Substitutions in a minibinder against a Kurthia flagellar operon protein

A leucine sits one residue from the end of the target chain, a flagellar operon protein from Kurthia. It belongs to a largely hydrophobic strand, which shares the site with several loops and a helical stretch bearing lysines. The binder is a 68-residue miniprotein. All structures and binding effects described here are computed, and none is measured.

Target sequence: MNPIRIVQPPITYNNKLTQPKNNETANTHFQNLLNEAQQKLKISKHASQRITQRNINISDVEWNKIEEKMQVAKSKGLNESLFLTQNAALIINVKNAIVVTALDRTEAGNQIFTNIDSAILI

Starting binder sequence: SKQERFYFLMPSPGQLDLARLIARSKAMELARRYNATVRIRMYTKRIPNEKKGGRDLWLIADIFVHLN

Predicted structure:
């Protein structure tokens, strides 16, 4: 019996930290939940590097909200959205479920958002 | 002239002022990008949320770019 209480869709991204890759049961259940969600949010290499270099912190709660609202945006036929969290802005291609880049909130206020058709406040 | 529509999903009405600020920032970015005057029209709309029920609050911004 494997009572996993993952109420948040897991998001795996390469943040230059060593990810656990062991064979533990929790890891297997985690990956099964990802498959059931059908939409794995991927983080591009560029976005991952910016998150690390800018010390951008996005909580697991925020990541789960981002994934949920990405589904809403995708269902509306939107293509690329600006997601605003407390500390960060993410440009996400919602059609392909890819984080294209990341900015801190002050940088986002002054940046050009050339291809986005929406913004989502978290 | 050119028209663009921009959508803002807000978790609550308390974030309307932030959504308006972002909409104006988008309009100013378009004005700089096209070296043009822009006009902006904003309104809210509640749209049913198919997945969790209820309605989501959206701000919709129509941005009119007047080239030259």
């Amino acid at each position: 019996m494997n009572p996993i209480r993952i109420v948040q869709p897991p998001i795996t991204y390469n943040n230059k930290l060593t990810q656990p890759k062991n064979n533990e049961t929790a890891n297997t259940h985690f990956q099964n939940l990802l498959n059931e969600a059908q939409q794995k949010l991927k983080i591009s290499k560029h976005a991952s590097q910016r998150i690390t270099q800018r010390n951008i912190n996005i909580s697991d709660v925020e990541w789960n909200k981002i994934e949920e609202k990405m589904q809403v945006a995708k269902s509306k036929g939107l293509n690329e959205s600006l997601f605003l969290t407390q500390n960060a802005a993410l440009i996400i291609n919602v059609k392909n479920a890819i984080v294209v880049t990341a900015l801190d909130r002050t940088e986002a206020g002054n940046q050009i958002f050339t291809n986005i058709d929406s913004a989502i406040l978290i | 002239s050119k028209q663009e529509r921009f959508y803002f999903l807000m978790p609550s009405p308390g974030q309307l002022d932030l959504a308006r600020l972002i909409a104006r920032s988008k309009a100013m970015e378009l004005a700089r990008r096209y070296n043009a005057t822009v006009r902006i029209r904003m309104y809210t709309k509640r749209i049913p949320n198919e997945k969790k029920g209820g309605r989501d609050l959206w701000l919709i911004a129509d941005i009119f770019v007047h080239l030259n």

Each round makes a substitution in the binder and compares the variant with the best design so far.

1. L18S replaces a leucine in the binder's first helix with a small polar residue. The starting design has no reliable placement on the target, so the leucine's partners are unknown. The substitution is predicted to be harmful. The variant cannot be placed either, but serine offers less hydrophobic surface and suits a helix less well, and either could matter.

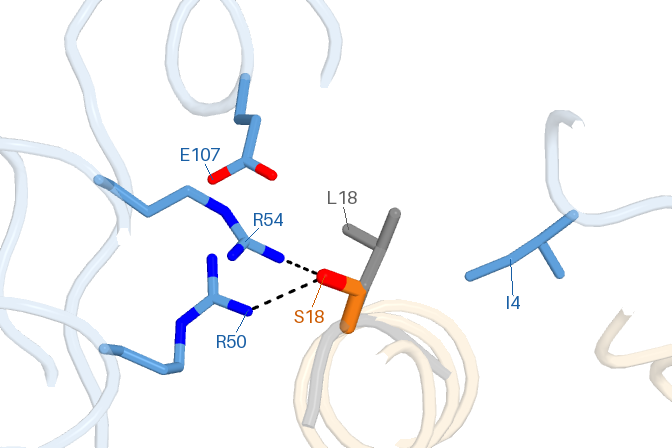
L18S near target I4, R50, R54 and E107, with the old binder laid onto the new pose, the old side chain gray, the new one orange and target residues blue. Each close-up shows one of several predicted models, with close polar atoms joined by dashes; a bond that most other predictions lack is treated as absent in the text.

2. F6N exchanges an aromatic ring in the binder's first strand, with no assignable contacts, for a short amide. Predicted affinity falls. The pose remains uncertain, so a need for nonpolar bulk here is only an inference.

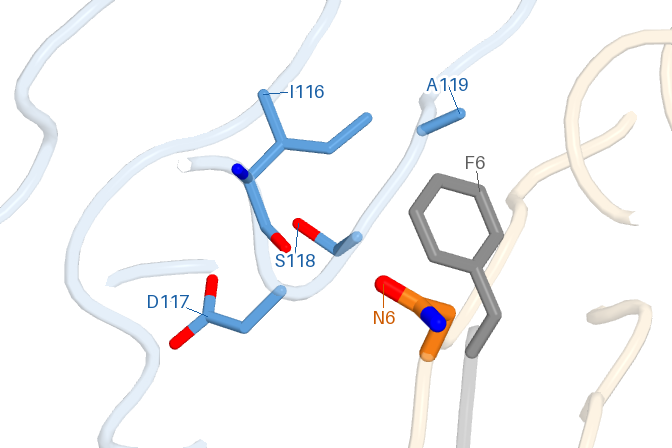
F6N beside target I116, D117, S118 and A119.

3. M10A shortens a methionine, its partners undefined, in the loop after that strand. The change is computed to be unfavorable. No dependable contacts are available to explain why.

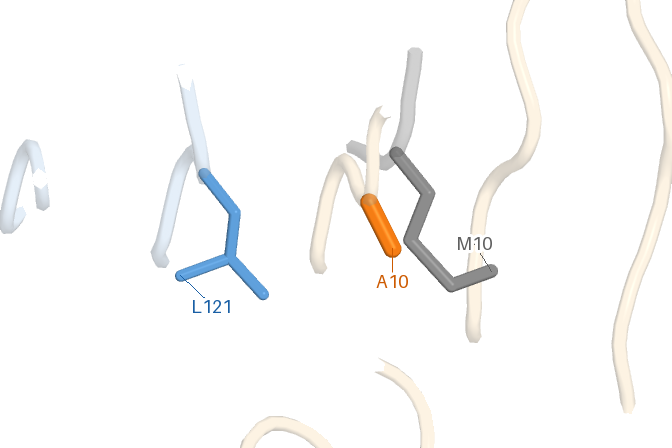
M10A with target L121.

4. L9E puts a negative charge in the first strand, in place of a leucine whose contacts are unresolved. Predicted affinity decreases. The complex is still poorly defined, though glutamate would be costly to bury if this position faces a nonpolar surface.

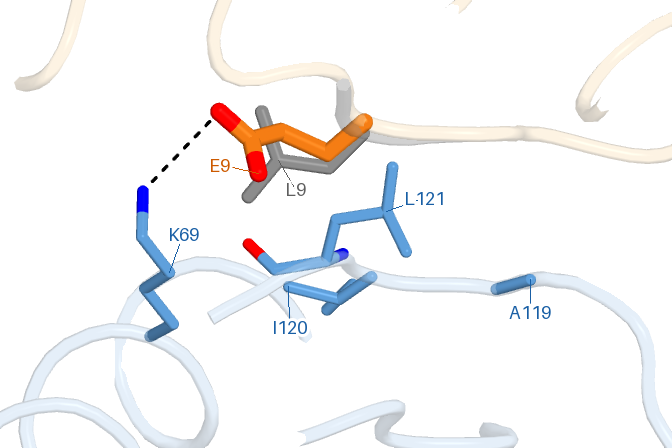
L9E near target K69, A119, I120 and L121, with the old binder superimposed on the new pose.

5. F8Y adds a hydroxyl to another first-strand phenylalanine, also without established partners. The substitution is predicted to be deleterious. No trustworthy pose emerges, but the added size or polarity may be poorly tolerated.

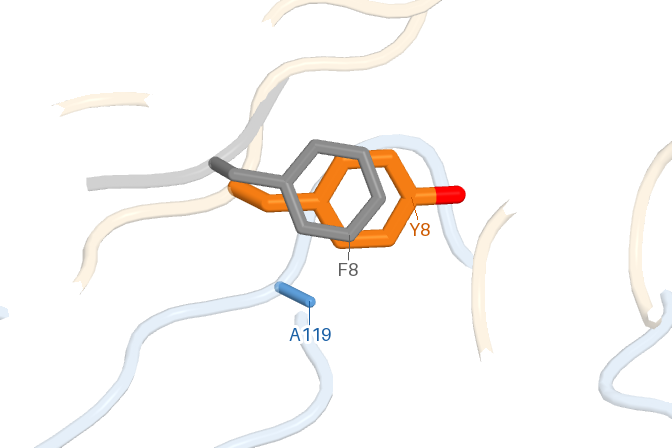
F8Y next to target A119.

6. Y7R trades the neighboring tyrosine, whose contacts are likewise unknown, for a flexible, positively charged side chain. Predicted affinity falls. With the placement still unsettled, one possible reason is the loss of a flat ring suited to both strand formation and packing.

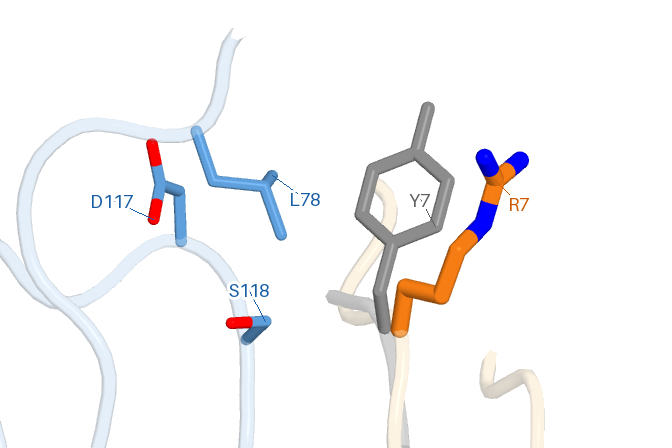
Y7R with target L78, D117 and S118.

7. F6L returns to the unplaced phenylalanine at binder position 6 and substitutes an aliphatic side chain. This is computed to be unfavorable, and the pose stays unclear. Since both asparagine and leucine rank below phenylalanine, the ring's size or shape probably matters beyond simple hydrophobicity.

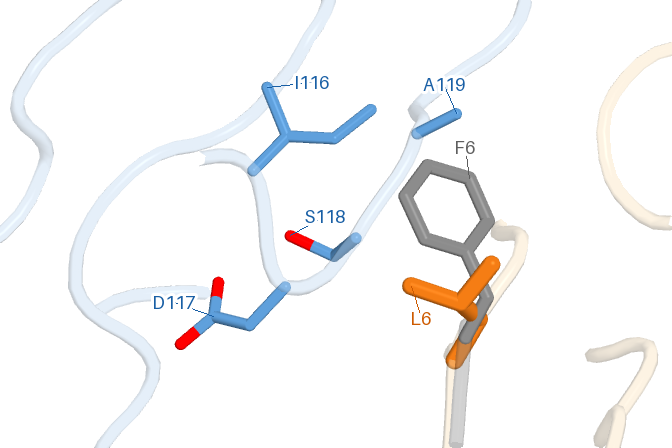
F6L alongside target I116, D117, S118 and A119.

8. L18I swaps the first-helix leucine, still without defined partners, for its isomer. The change is predicted to be neutral. It yields no reliable pose, but the contrast with serine suggests that hydrophobic bulk counts for more here than exact branching. The starting sequence remains the best design so far.

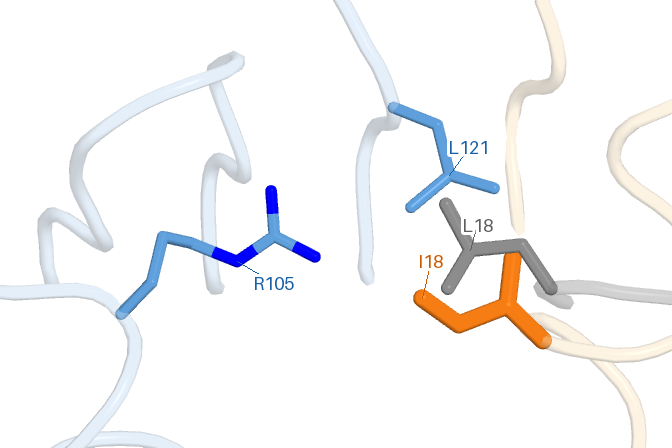
L18I near target R105 and L121.

9. P11E replaces a proline of unknown contacts, in the loop after the first strand, with an acidic residue. Predicted affinity rises. The binder now adopts a well-defined pose, in which E11 forms salt bridges with target K65 and K69. Charge pairing with these helical lysines probably helps to position it, although removing proline's backbone constraint may also contribute. P11E is carried forward.

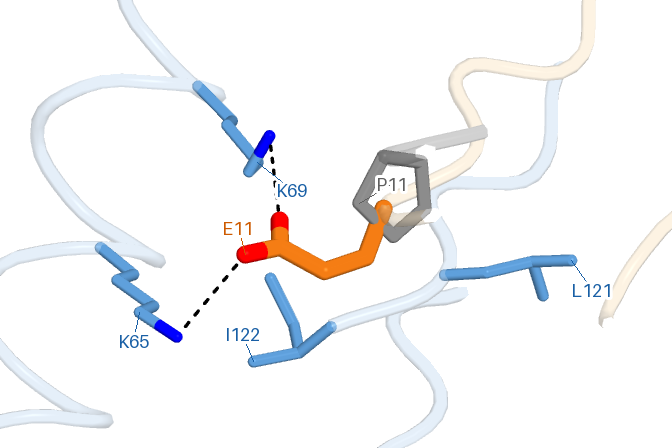
P11E with target K65, K69, L121 and I122.

10. L9Q introduces a neutral amide into the first strand. In the best design so far, L9 rests against target K69 and I120, and its backbone hydrogen-bonds to the backbones of A119 and L121. The substitution is predicted to be strongly harmful, and the defined pose is lost. Glutamine could in principle make the same backbone bonds, so the strand pairing appears to need a hydrophobic side chain as well. That reading also fits L9E.

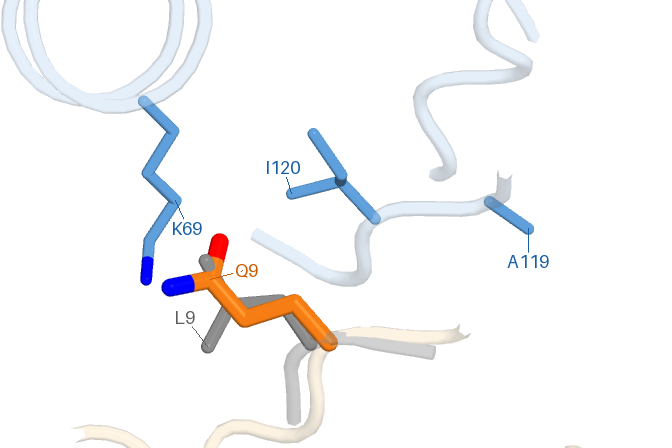
L9Q beside target K69, A119 and I120.

11. S25R places a long, basic side chain on the first helix, where serine makes no consistent contact with the target. The change is predicted to be beneficial. R25 donates a hydrogen bond to the backbone of target G109, apparently spanning a gap that serine cannot cross. S25R joins P11E in the best design so far.

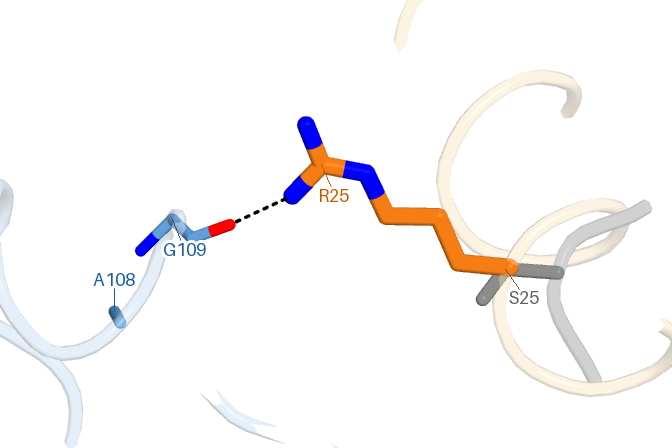
S25R near target A108 and G109.

12. I22Q puts a polar residue in place of a first-helix isoleucine that only grazes target L84 and L121. Predicted affinity decreases sharply, and the variant can no longer be placed with confidence. Such light contacts do not account for so large an effect. The isoleucine may help to hold the helix against the binder's own sheet or shield the hydrophobic interface from water.

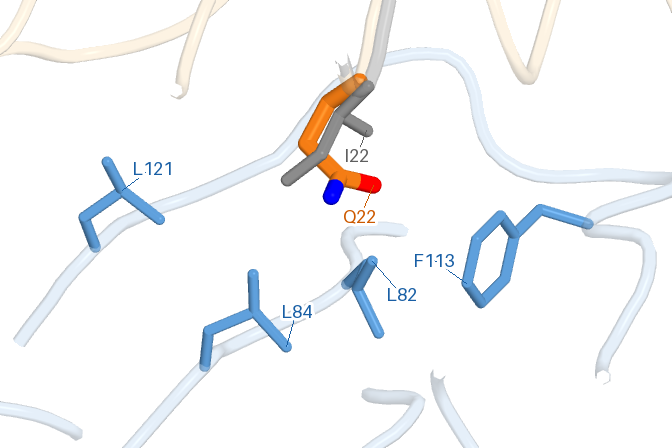
I22Q with target L82, L84, F113 and L121, the variant laid onto the earlier design's pose.

13. K51V converts a binder loop lysine, in marginal contact with target Q71, to a compact hydrophobic residue. The substitution is computed to be favorable. V51 nestles against target Q71 and V72, while binder W58 gives up its contact with V72. Valine probably fits this patch of helix better than a mobile, charged chain does. The best design so far becomes P11E+S25R+K51V.

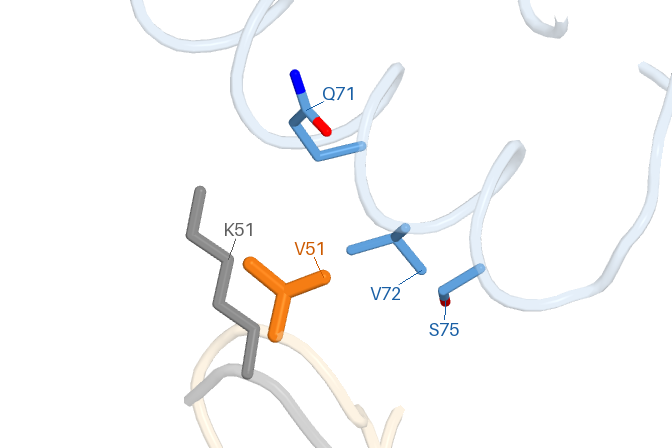
K51V beside target Q71, V72 and S75.

14. R25L substitutes leucine for the first-helix arginine, which at this stage hydrogen-bonds to the backbone of target G109 and lies against F113. Predicted affinity falls. L25 finds no lasting partner on the target, and binder F8 loses its packing against target L121. Like serine, leucine lacks a long side chain tipped with hydrogen-bond donors, which seems to be what this position requires. R25 is retained.

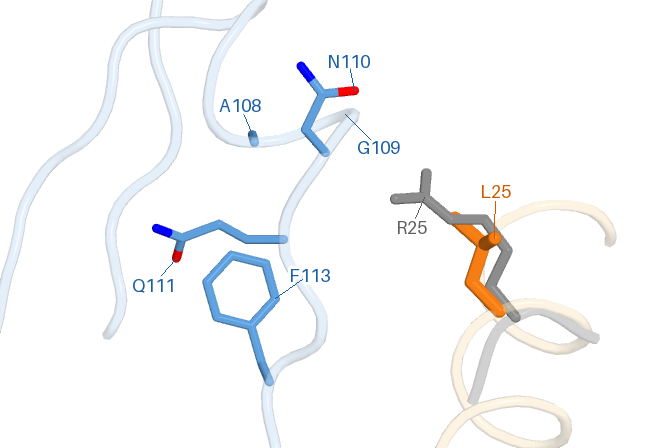
R25L with target A108, G109, N110, Q111 and F113.

15. L18S is now made in the P11E+S25R+K51V background, where the helical leucine packs against target L121. The substitution is predicted to be highly deleterious, and the binder loses its settled placement. Together with the earlier serine and isoleucine results, this suggests that position 18 needs a sizable nonpolar side chain to cover target L121.

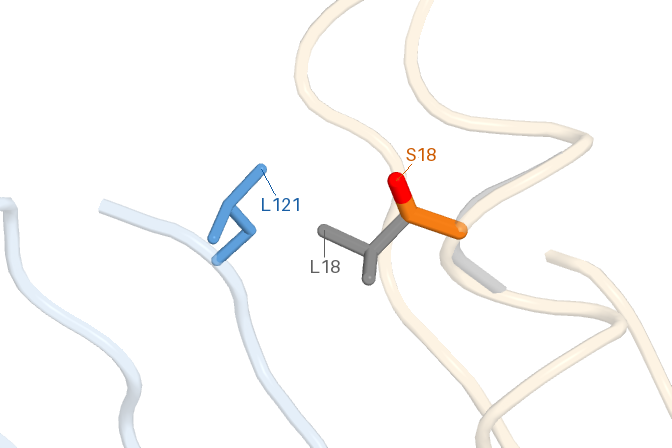
L18S near target L121, with the variant superimposed on the earlier design's pose.

16. F8V puts a smaller, β-branched residue in the first strand, where phenylalanine contacts target A119 and L121. Predicted affinity increases greatly. V8 keeps both partners, and the contacts change elsewhere. Binder I22 now meets target A119, R25 gains a hydrogen bond to the backbone of target Q111, and E29 packs against target T114. Binder E11 loses its packing on target K69 while keeping the salt bridge, and K26 loses a hydrogen bond to the backbone of target F113. Valine favors strands, and its smaller size plausibly lets the binder's helix settle better against the target, a view consistent with the penalty for the larger tyrosine. F8V is carried forward.

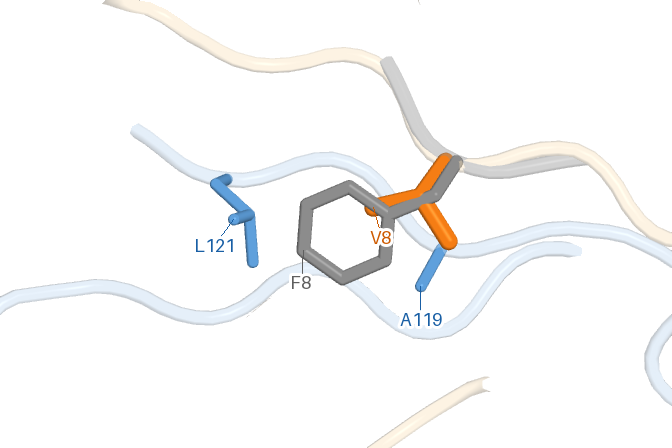
F8V with target A119 and L121.

17. Q15F installs an aromatic ring at a binder loop position where glutamine lies against target L121. The change is predicted to be harmless, with no clear gain. F15 touches target L121 and I122. Binder E11 adds a backbone hydrogen bond with target L121 and packing on I122, while binder I22 shifts from target A119 to L121. However, R25 loses its hydrogen bonds to target G109 and Q111. Gains at the target's chain end may simply offset these losses, and Q15 stays.

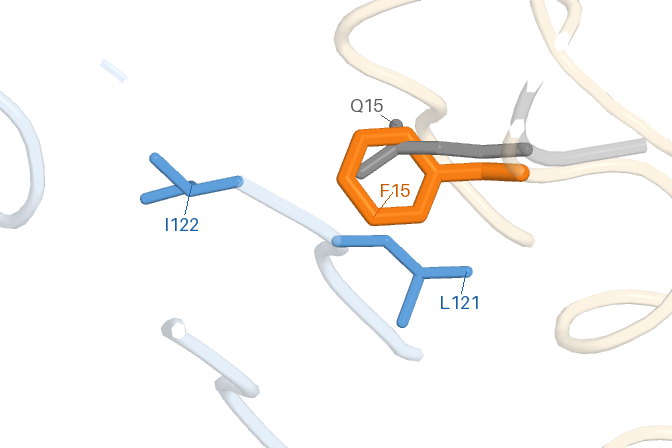
Q15F beside target L121 and I122.

The best design overall is F8V+P11E+S25R+K51V. Its computed ranking is far above that of the starting design, and its interface is modelled with confidence.

Final binder sequence: SKQERFYVLMESPGQLDLARLIARRKAMELARRYNATVRIRMYTKRIPNEVKGGRDLWLIADIFVHLN

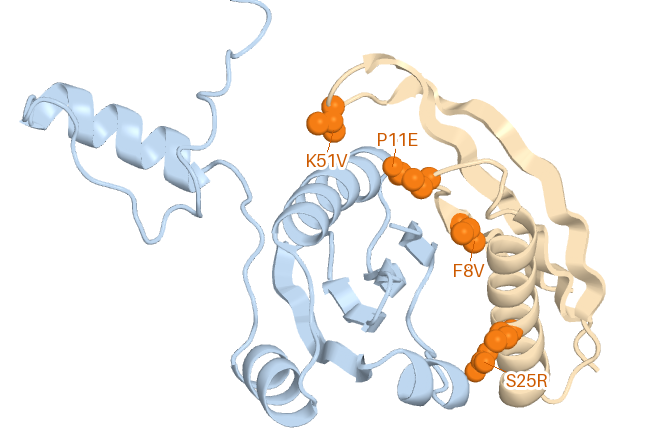
The whole final complex, with the target pale blue, the binder pale orange and the side chains that differ from the start shown as orange spheres.

The predictions favor a binder that pairs a strand with the target backbone at D117, A119 and L121, through binder positions 7 and 9, and surrounds that pairing with nonpolar side chains. Aromatic residues are preferred at positions 6 and 7, where F6 covers target I116 through A119 and Y7 meets target K76 and L78, although alternatives were compared only in designs without a reliable pose. Position 8 does best with a compact valine, and position 9 with a leucine against target K69 and I120. On the binder's helix, positions 18 and 22 call for aliphatic bulk facing target L121, L84 and A119.

Around this core, the predictions favor an acidic residue at position 11 for target K65 and K69, an arginine at 25 to reach the backbone of target G109 and Q111, and a small hydrophobic residue at 51 for target Q71 and V72. The modelled interface also includes binder K26, E29 and R33 along the target loop around T114, K52 paired with target E68, and W58 against target K76, L78 and I120, none of which is varied here. The substitutions to avoid are polar residues at 9, 18 or 22, an aromatic ring at 8, loss of the rings at 6 or 7, alanine at 10 and a shorter side chain at 25. Added aromatic bulk at 15 brings no predicted benefit.